Substitutions in a nanobody against an McjB domain protein

The target was the microcin J25-processing protein McjB C-terminal domain-containing protein from Acidobacteriota.

Target sequence: MGLLVFEAYVRLIAFDLYLRRGSFSALYERVRGCPVRIGVARLGSVERICAAVDLATIWYWKEVLCLQRSAATVCMLRKHGIPAELVIGAQSTPFKAHAWVEADGSVVNDKPYMPTKYTVLDRC

Starting nanobody, numbered sequentially along the chain: EVQLVESGGGLVQPGRSLTLSCAASGFTFDYNARGWYRQAPGKQRELVAAIIDGLFSIADSVKGRFTISRDNAKNSIYLQMNSLRPEDTALYYCAAAAIDGDEEYWGQGTQVTVSS

Predicted complex (target, then binder):
Amino acid sequence: MGLLVFEAYVRLIAFDLYLRRGSFSALYERVRGCPVRIGVARLGSVERICAAVDLATIWYWKEVLCLQRSAATVCMLRKHGIPAELVIGAQSTPFKAHAWVEADGSVVNDKPYMPTKYTVLDRC
Amino acid sequence: EVQLVESGGGLVQPGRSLTLSCAASGFTFDYNARGWYRQAPGKQRELVAAIIDGLFSIADSVKGRFTISRDNAKNSIYLQMNSLRPEDTALYYCAAAAIDGDEEYWGQGTQVTVSS
């Protein structure tokens, strides 16, 4: 768990920098470029990796955005051999935008009702 | 103060095209969501299109006829409406929200009327 939390924290910093200095497009393309690693020993489960990101978020020195947290989660899952998608959605009333992670058809880092609350704009 | 100003509405004949514009001022849209809504008389307001940077969704009811685009330099979004039908007659609103934001912003609307 400690190594997973450290990795999650580093990834939160990396995506923070994308948001601060880059655009949404830069972050999105970085996520699209994260491959699912093949042949790696599976040290973490989906649940453990998501928990590590949650713990890293608690220790973060400022508010962690859903886009930042979700981008870090997707790339971390993929590094550990788990296919995952970053999902961007918008809801109609009130108008809001949100980002979350899906793996094996399920929301893994947020409430399970996200796809019923939000209209999906894209998955990567 | 955040302001959204729609323009480009009007009266057009069925089958024609119209481009709506929405200019924003008073805040940055680097990764904010923008959308077009419409409300016909006696109907509920519905989302027509949404965009975050280059990612977009178009409502099924207008898919293939409407497109949305964004010009970050002008802090504006556009709705291209092709093959207009009488049922597209509505007041069209521009909306904006930040990802994770609790606040939404709305324009005053621009009327589109499709009639013979």

All structures and changes in binding described here came from prediction, not measurement.

The first step changed the binder's CDR3, with A to D at position 97 and I to A at position 99. The old residues touched target F95 and target A97, respectively. With these substitutions, the predicted association deteriorated. No reliable pose emerged, but a charge beside an aromatic ring and the loss of nonpolar bulk could each have been costly.

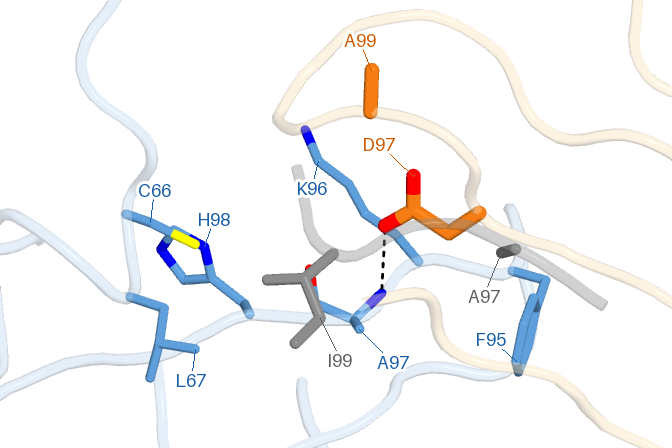
Binder A to D at 97 and I to A at 99, with old side chains gray, new ones orange, and target residues, including F95 and A97, blue. Only one of the repeated predictions is pictured each time, with dashes for its possible hydrogen bonds; the text counts only contacts that most of the models share.

The next substitution was I to W at position 52 in CDR2, where isoleucine rested against target F24 and L121. Judged against the current lead, still the starting design, the variant's predicted hold was looser. The indole was perhaps too large for that space.

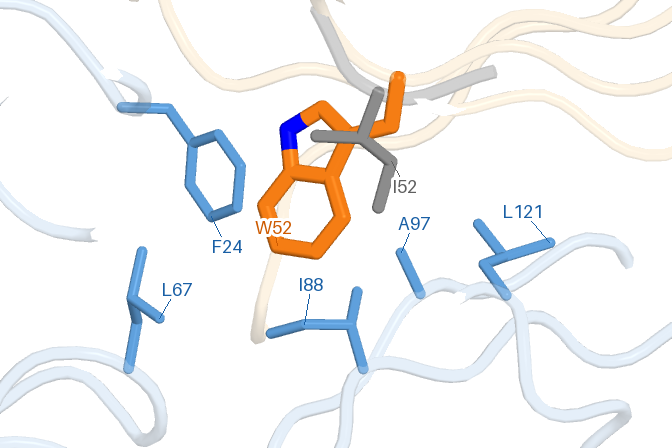
Binder I to W at 52, with target F24, I88 and L121.

The third step combined D to P at position 53 with D to Y at position 100. Binder D53 touched target F24 and hydrogen-bonded to S25, while binder D100 bonded to target H98 and the backbones of C66 and A97. In the model, the pair appeared to impair binding severely. Lost side-chain hydrogen bonds and a proline-constrained CDR2 may both have contributed.

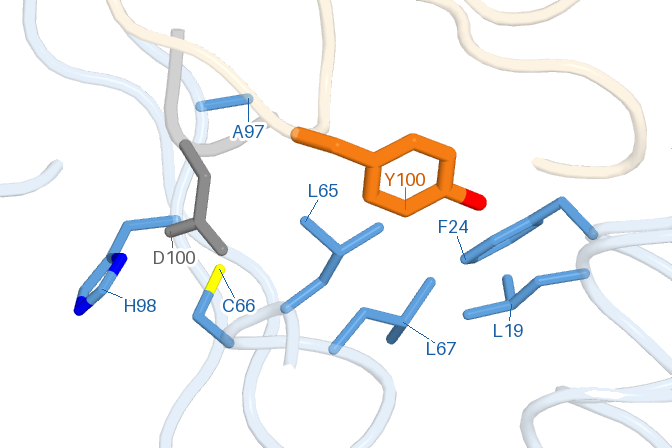
Binder D to Y at 100, with target C66, A97 and H98.

Next came A to F at position 95 and I to N at position 99, replacing residues that met target F95 and A97, respectively. When these were modeled, the complex was greatly destabilized. Crowding at the first site and polarity at the second were both plausible causes.

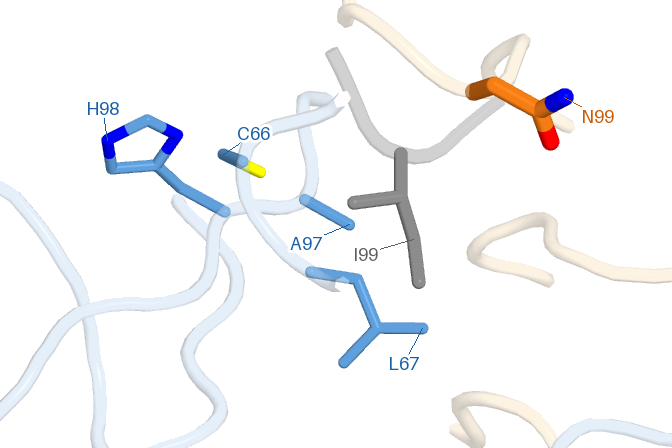
Binder I to N at 99, laid onto the earlier pose, with target L67 and A97.

Position 95, facing target F95, was then changed alone, from A to M. With methionine, the predicted association weakened. Since this side chain is also nonpolar, size was the likelier problem.

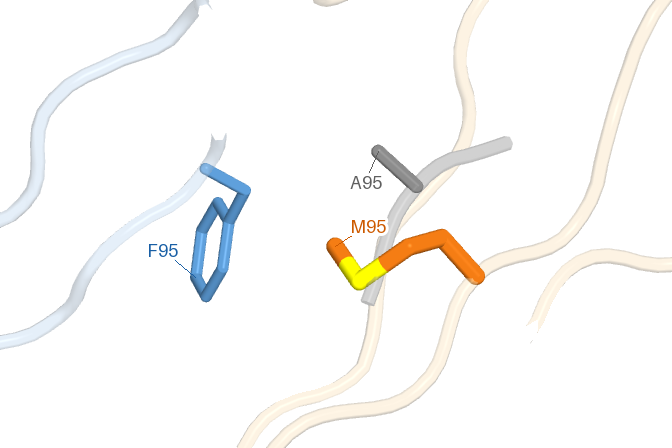
Binder A to M at 95, with target F95.

The sixth step paired L to I at position 55 with A to D at position 95. The leucine contacted target F24, Y28, I88 and D122, and the alanine target F95. The variant's computed hold was looser than the current lead's. Branching nearer the backbone may have spoiled the fit at 55, or the aspartate may have been costly to bury.

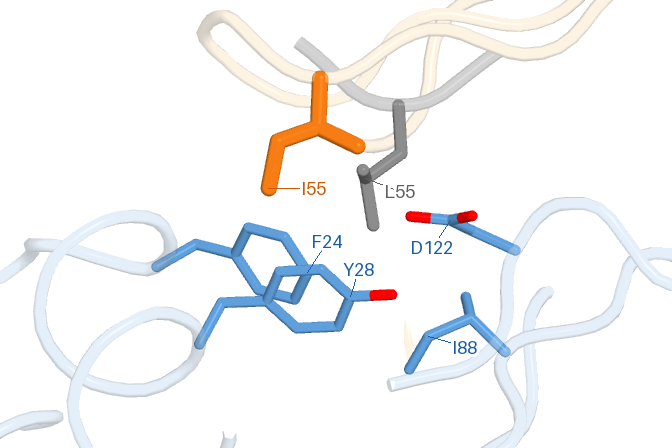
Binder L to I at 55, with target F24, Y28, I88 and D122.

The following substitution, D to F at position 100, replaced the residue that hydrogen-bonded to target C66, A97 and H98. As modeled, it appeared to impair binding. A phenyl ring cannot replace a carboxylate's hydrogen bonds, which probably mattered here.

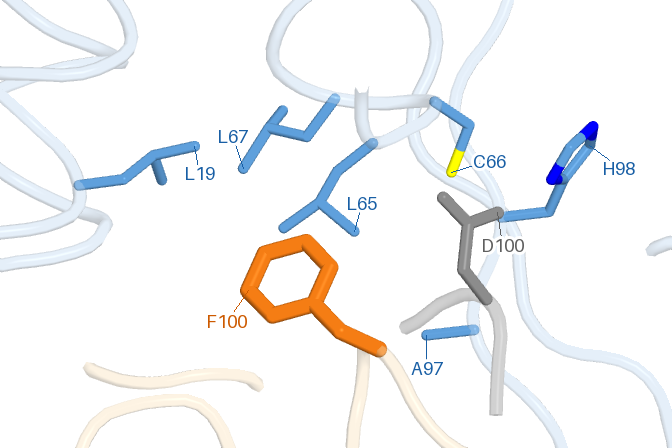
Binder D to F at 100, with target C66, A97 and H98.

The eighth step returned to the alanine against target F95, with A to Y at position 95. When this was modeled, the complex was strongly destabilized. Together with the methionine result, this suggested that a small binder residue left room for the target's ring.

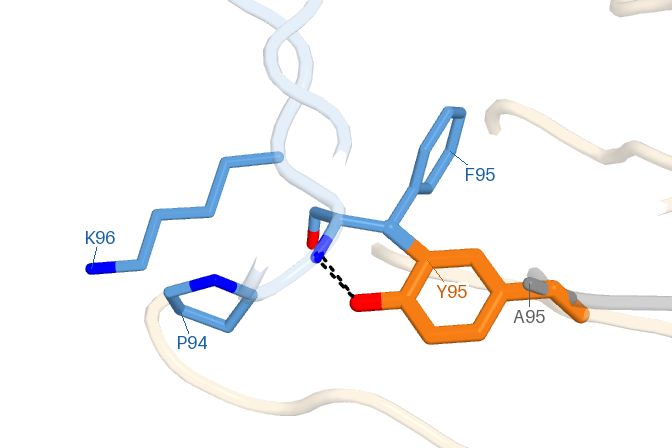
Binder A to Y at 95, with target P94, F95 and K96.

Then S to N at position 57 was combined with A to V at position 97. The serine touched target L121, and the alanine target F95. With this pair, the predicted association improved greatly, and the variant became the current lead. Binder N57 now met target T119, and binder V97 reached target K96 as well as F95. Elsewhere, binder Y31 gained hydrogen bonds to the backbones of target Y18 and S23. Valine may have filled spare space, though neither substitution was tested alone.

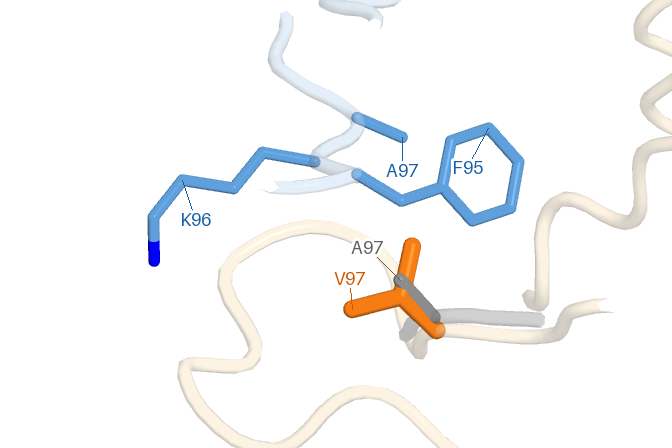
Binder A to V at 97, with target F95, K96 and A97.

The tenth step was E to M at position 104, where glutamate lay against target F95. Compared with the current lead, the predicted hold was far looser, and no dependable pose was found. The glutamate had bonded to the backbone of target F95 in the starting design, so its polar end may have mattered.

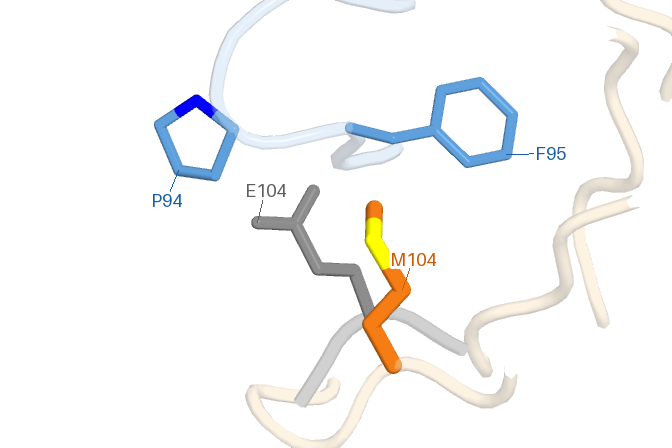
Binder E to M at 104, with target P94 and F95.

Next, G to Y at position 35 accompanied A to K at position 95. The glycine only grazed target F95, while the alanine sat against it. The modeled pair appeared to impair binding badly. Both larger side chains probably competed for the space occupied by that ring.

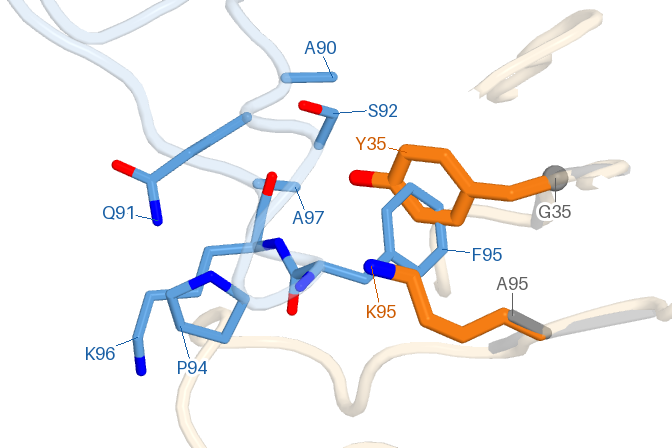
Binder G to Y at 35 and A to K at 95, laid onto the earlier pose, with target S92, P94 and F95.

The twelfth step made D to S at position 53 and D to E at position 102. Binder D53 touched target F24, and binder D102 formed a salt bridge with target K96. When both were modeled, the complex was stabilized, and this variant became the current lead. The serine kept the F24 contact and hydrogen-bonded to target S25, whereas the glutamate only brushed K96. Binder D30 gained contacts with target S23 and F24, including a hydrogen bond, as binder Y31 lost its bonds to the target backbone. A small neutral side chain may have suited position 53, but the two effects could not be separated.

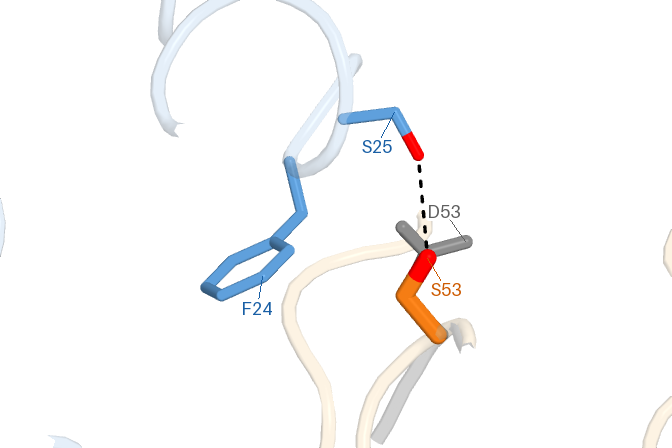
Binder D to S at 53, with target F24 and S25.

Then came I to Y at position 99 and E to S at position 104. The isoleucine contacted target L67 and A97, and the glutamate target F95. With these substitutions, the predicted association deteriorated sharply. An oversized ring, the loss of the glutamate, or both could have been responsible.

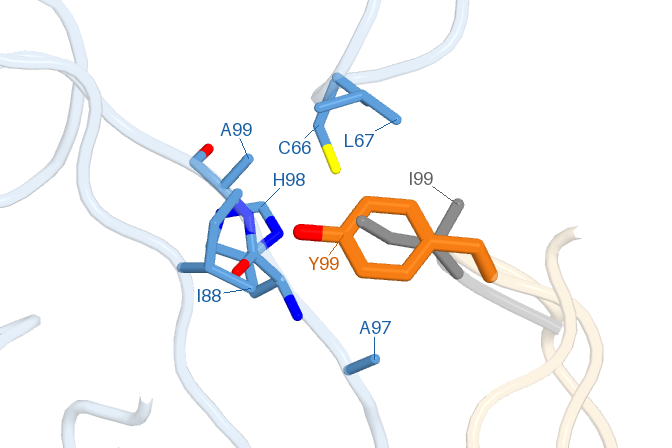
Binder I to Y at 99, with target L67, I88 and A97.

The fourteenth step joined I to W at position 99, against target L67 and A97, with G to L at position 101, which scarcely reached target K96. The computed hold was much looser than the current lead's. Tryptophan spread onto target F24, C66, I88, H98 and A99 as well, while leucine found no lasting partner. Binder D100 lost its backbone hydrogen bond to target A97, and binder D30 its packing against target F24. The added contacts may have come at the price of a distorted loop.

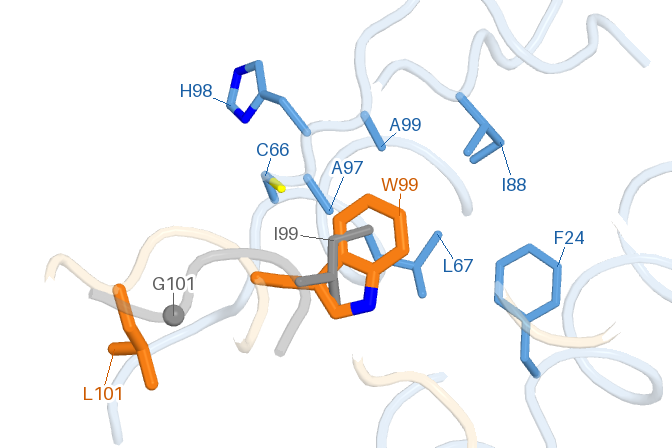
Binder I to W at 99 and G to L at 101, with target F24, L67 and A97.

In CDR1, F to Y at position 29 was paired with Y to H at position 31. The phenylalanine touched target G22, and the tyrosine target L19 and F24. In the model, this appeared to weaken binding greatly. Binder Y29 still met G22, but binder H31 kept only F24, hinting that the smaller, more polar ring covered this patch poorly.

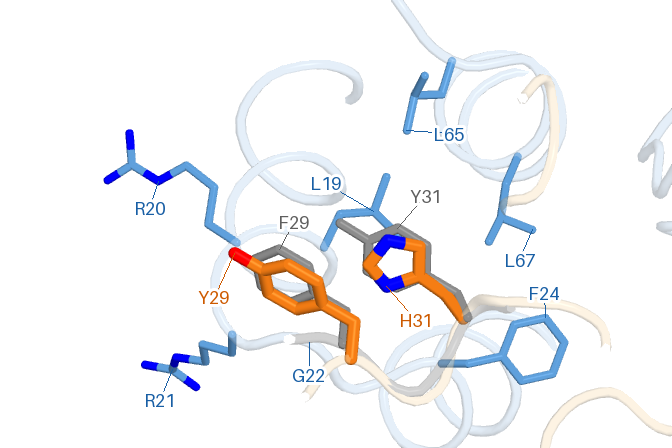
Binder F to Y at 29 and Y to H at 31, with target L19, G22 and F24.

The sixteenth step was L to F at position 55, where leucine lay among target F24, Y28, I88 and D122. When it was modeled, the complex was stabilized, and the substitution joined the current lead. Phenylalanine kept those partners and added target L121. Binder I52 also reached target I88, although binder D100 lost its bond to target H98. The ring probably filled this largely hydrophobic hollow more completely.

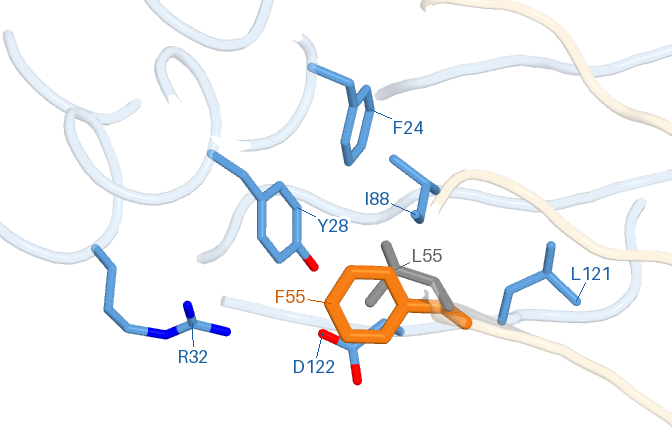
Binder L to F at 55, with target F24, Y28, I88 and L121.

Next was F to S at position 29, which by then had no consistent contact with the target. With serine, the predicted association improved, and this too was carried forward. Serine made no lasting contact either, and binder I99 lost a contact with target H98, so the contacts did not explain the gain.

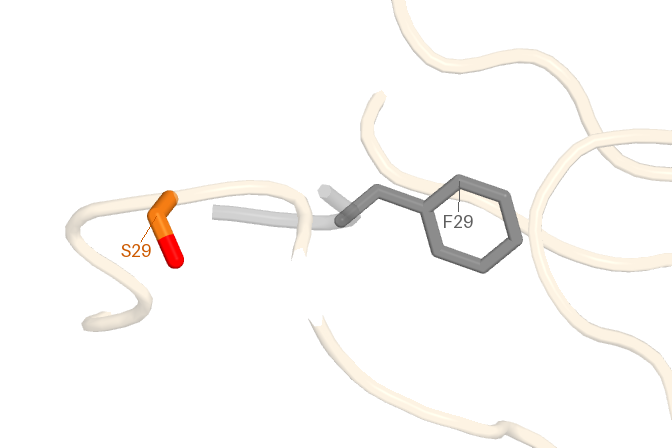
Binder F to S at 29, with the old binder laid onto the new pose and no target residue near enough to draw.

The eighteenth step combined Y to H at position 31 with I to P at position 52. In the current lead, the tyrosine bonded to the backbones of target Y18 and S23 and lay across a patch including L19, F24, L27 and L67. The isoleucine met target F24, I88 and L121. The variant's predicted hold was far looser. Histidine had no stable partner, and proline retained only L121. Binder F55 also lost target F24 and Y28, and binder A33 lost target F95, suggesting that the disruption spread beyond the substituted sites.

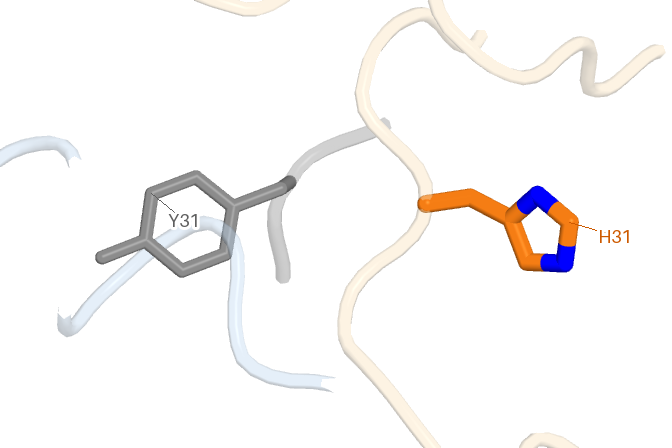
Binder Y to H at 31, with the old binder laid onto the new pose and no target residue near enough to draw.

Then D to Y at position 30 was made with V to M at position 97. The aspartate touched target S23 and F24 and bonded to the F24 backbone, while the valine met target F95 and K96. As modeled, the pair appeared to impair binding severely. Without a trustworthy pose, a lost hydrogen bond and crowding near target F95 remained only possible explanations.

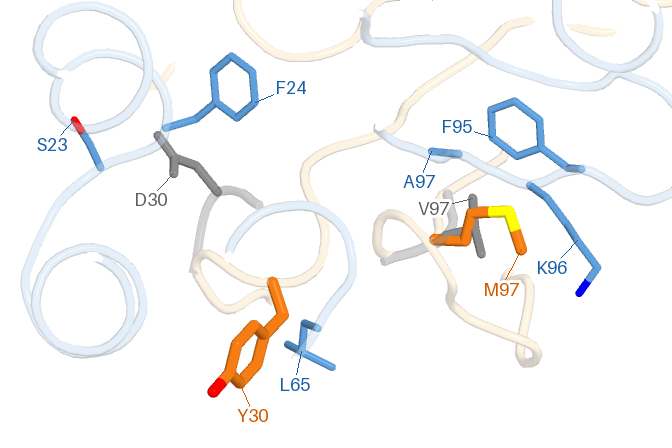
Binder D to Y at 30 and V to M at 97, laid onto the earlier pose, with target S23, F24, F95 and K96.

The best design came from the seventeenth step and was predicted to bind far better than the start. It carried the new binder residues S29, S53, F55, N57, V97 and E102.

Its sequence: EVQLVESGGGLVQPGRSLTLSCAASGFTSDYNARGWYRQAPGKQRELVAAIISGFFNIADSVKGRFTISRDNAKNSIYLQMNSLRPEDTALYYCAAVAIDGEEEYWGQGTQVTVSS

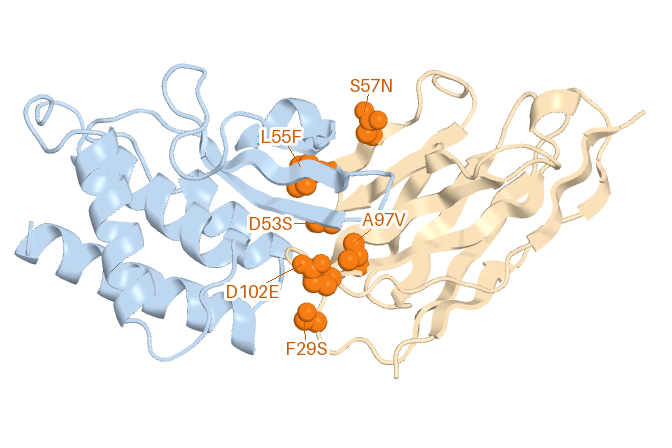
The whole final complex, with the target pale blue, the binder pale orange, and side chains that differ from the start as orange spheres.

Overall, the predictions favored a binder fitted around two target rings, F24 and F95. On the F24 side, they favored tyrosine at binder position 31, isoleucine at 52 and 99, and phenylalanine at 55. Around target F95, they favored alanine at binder position 95, valine at 97 and glutamate at 104, with binder A33 and Y37 also touching the ring. Binder D30, Y31, Y37 and D100 supplied hydrogen bonds to the target backbone, and binder E102 formed a salt bridge with target K96 in the final model. Small polar residues were favored at binder positions 29, 53 and 57, though the gains involving 53, 57, 97 and 102 were seen only in pairs.

The predictions disfavored larger residues at binder position 95, tryptophan at 52, aromatic residues at 100 and methionine at 104. Variants with histidine at 31, proline at 52 or 53, or any tested replacement for binder I99 also fared worse, always alongside a second substitution. Extra bulk on its own was predicted to help only at position 55.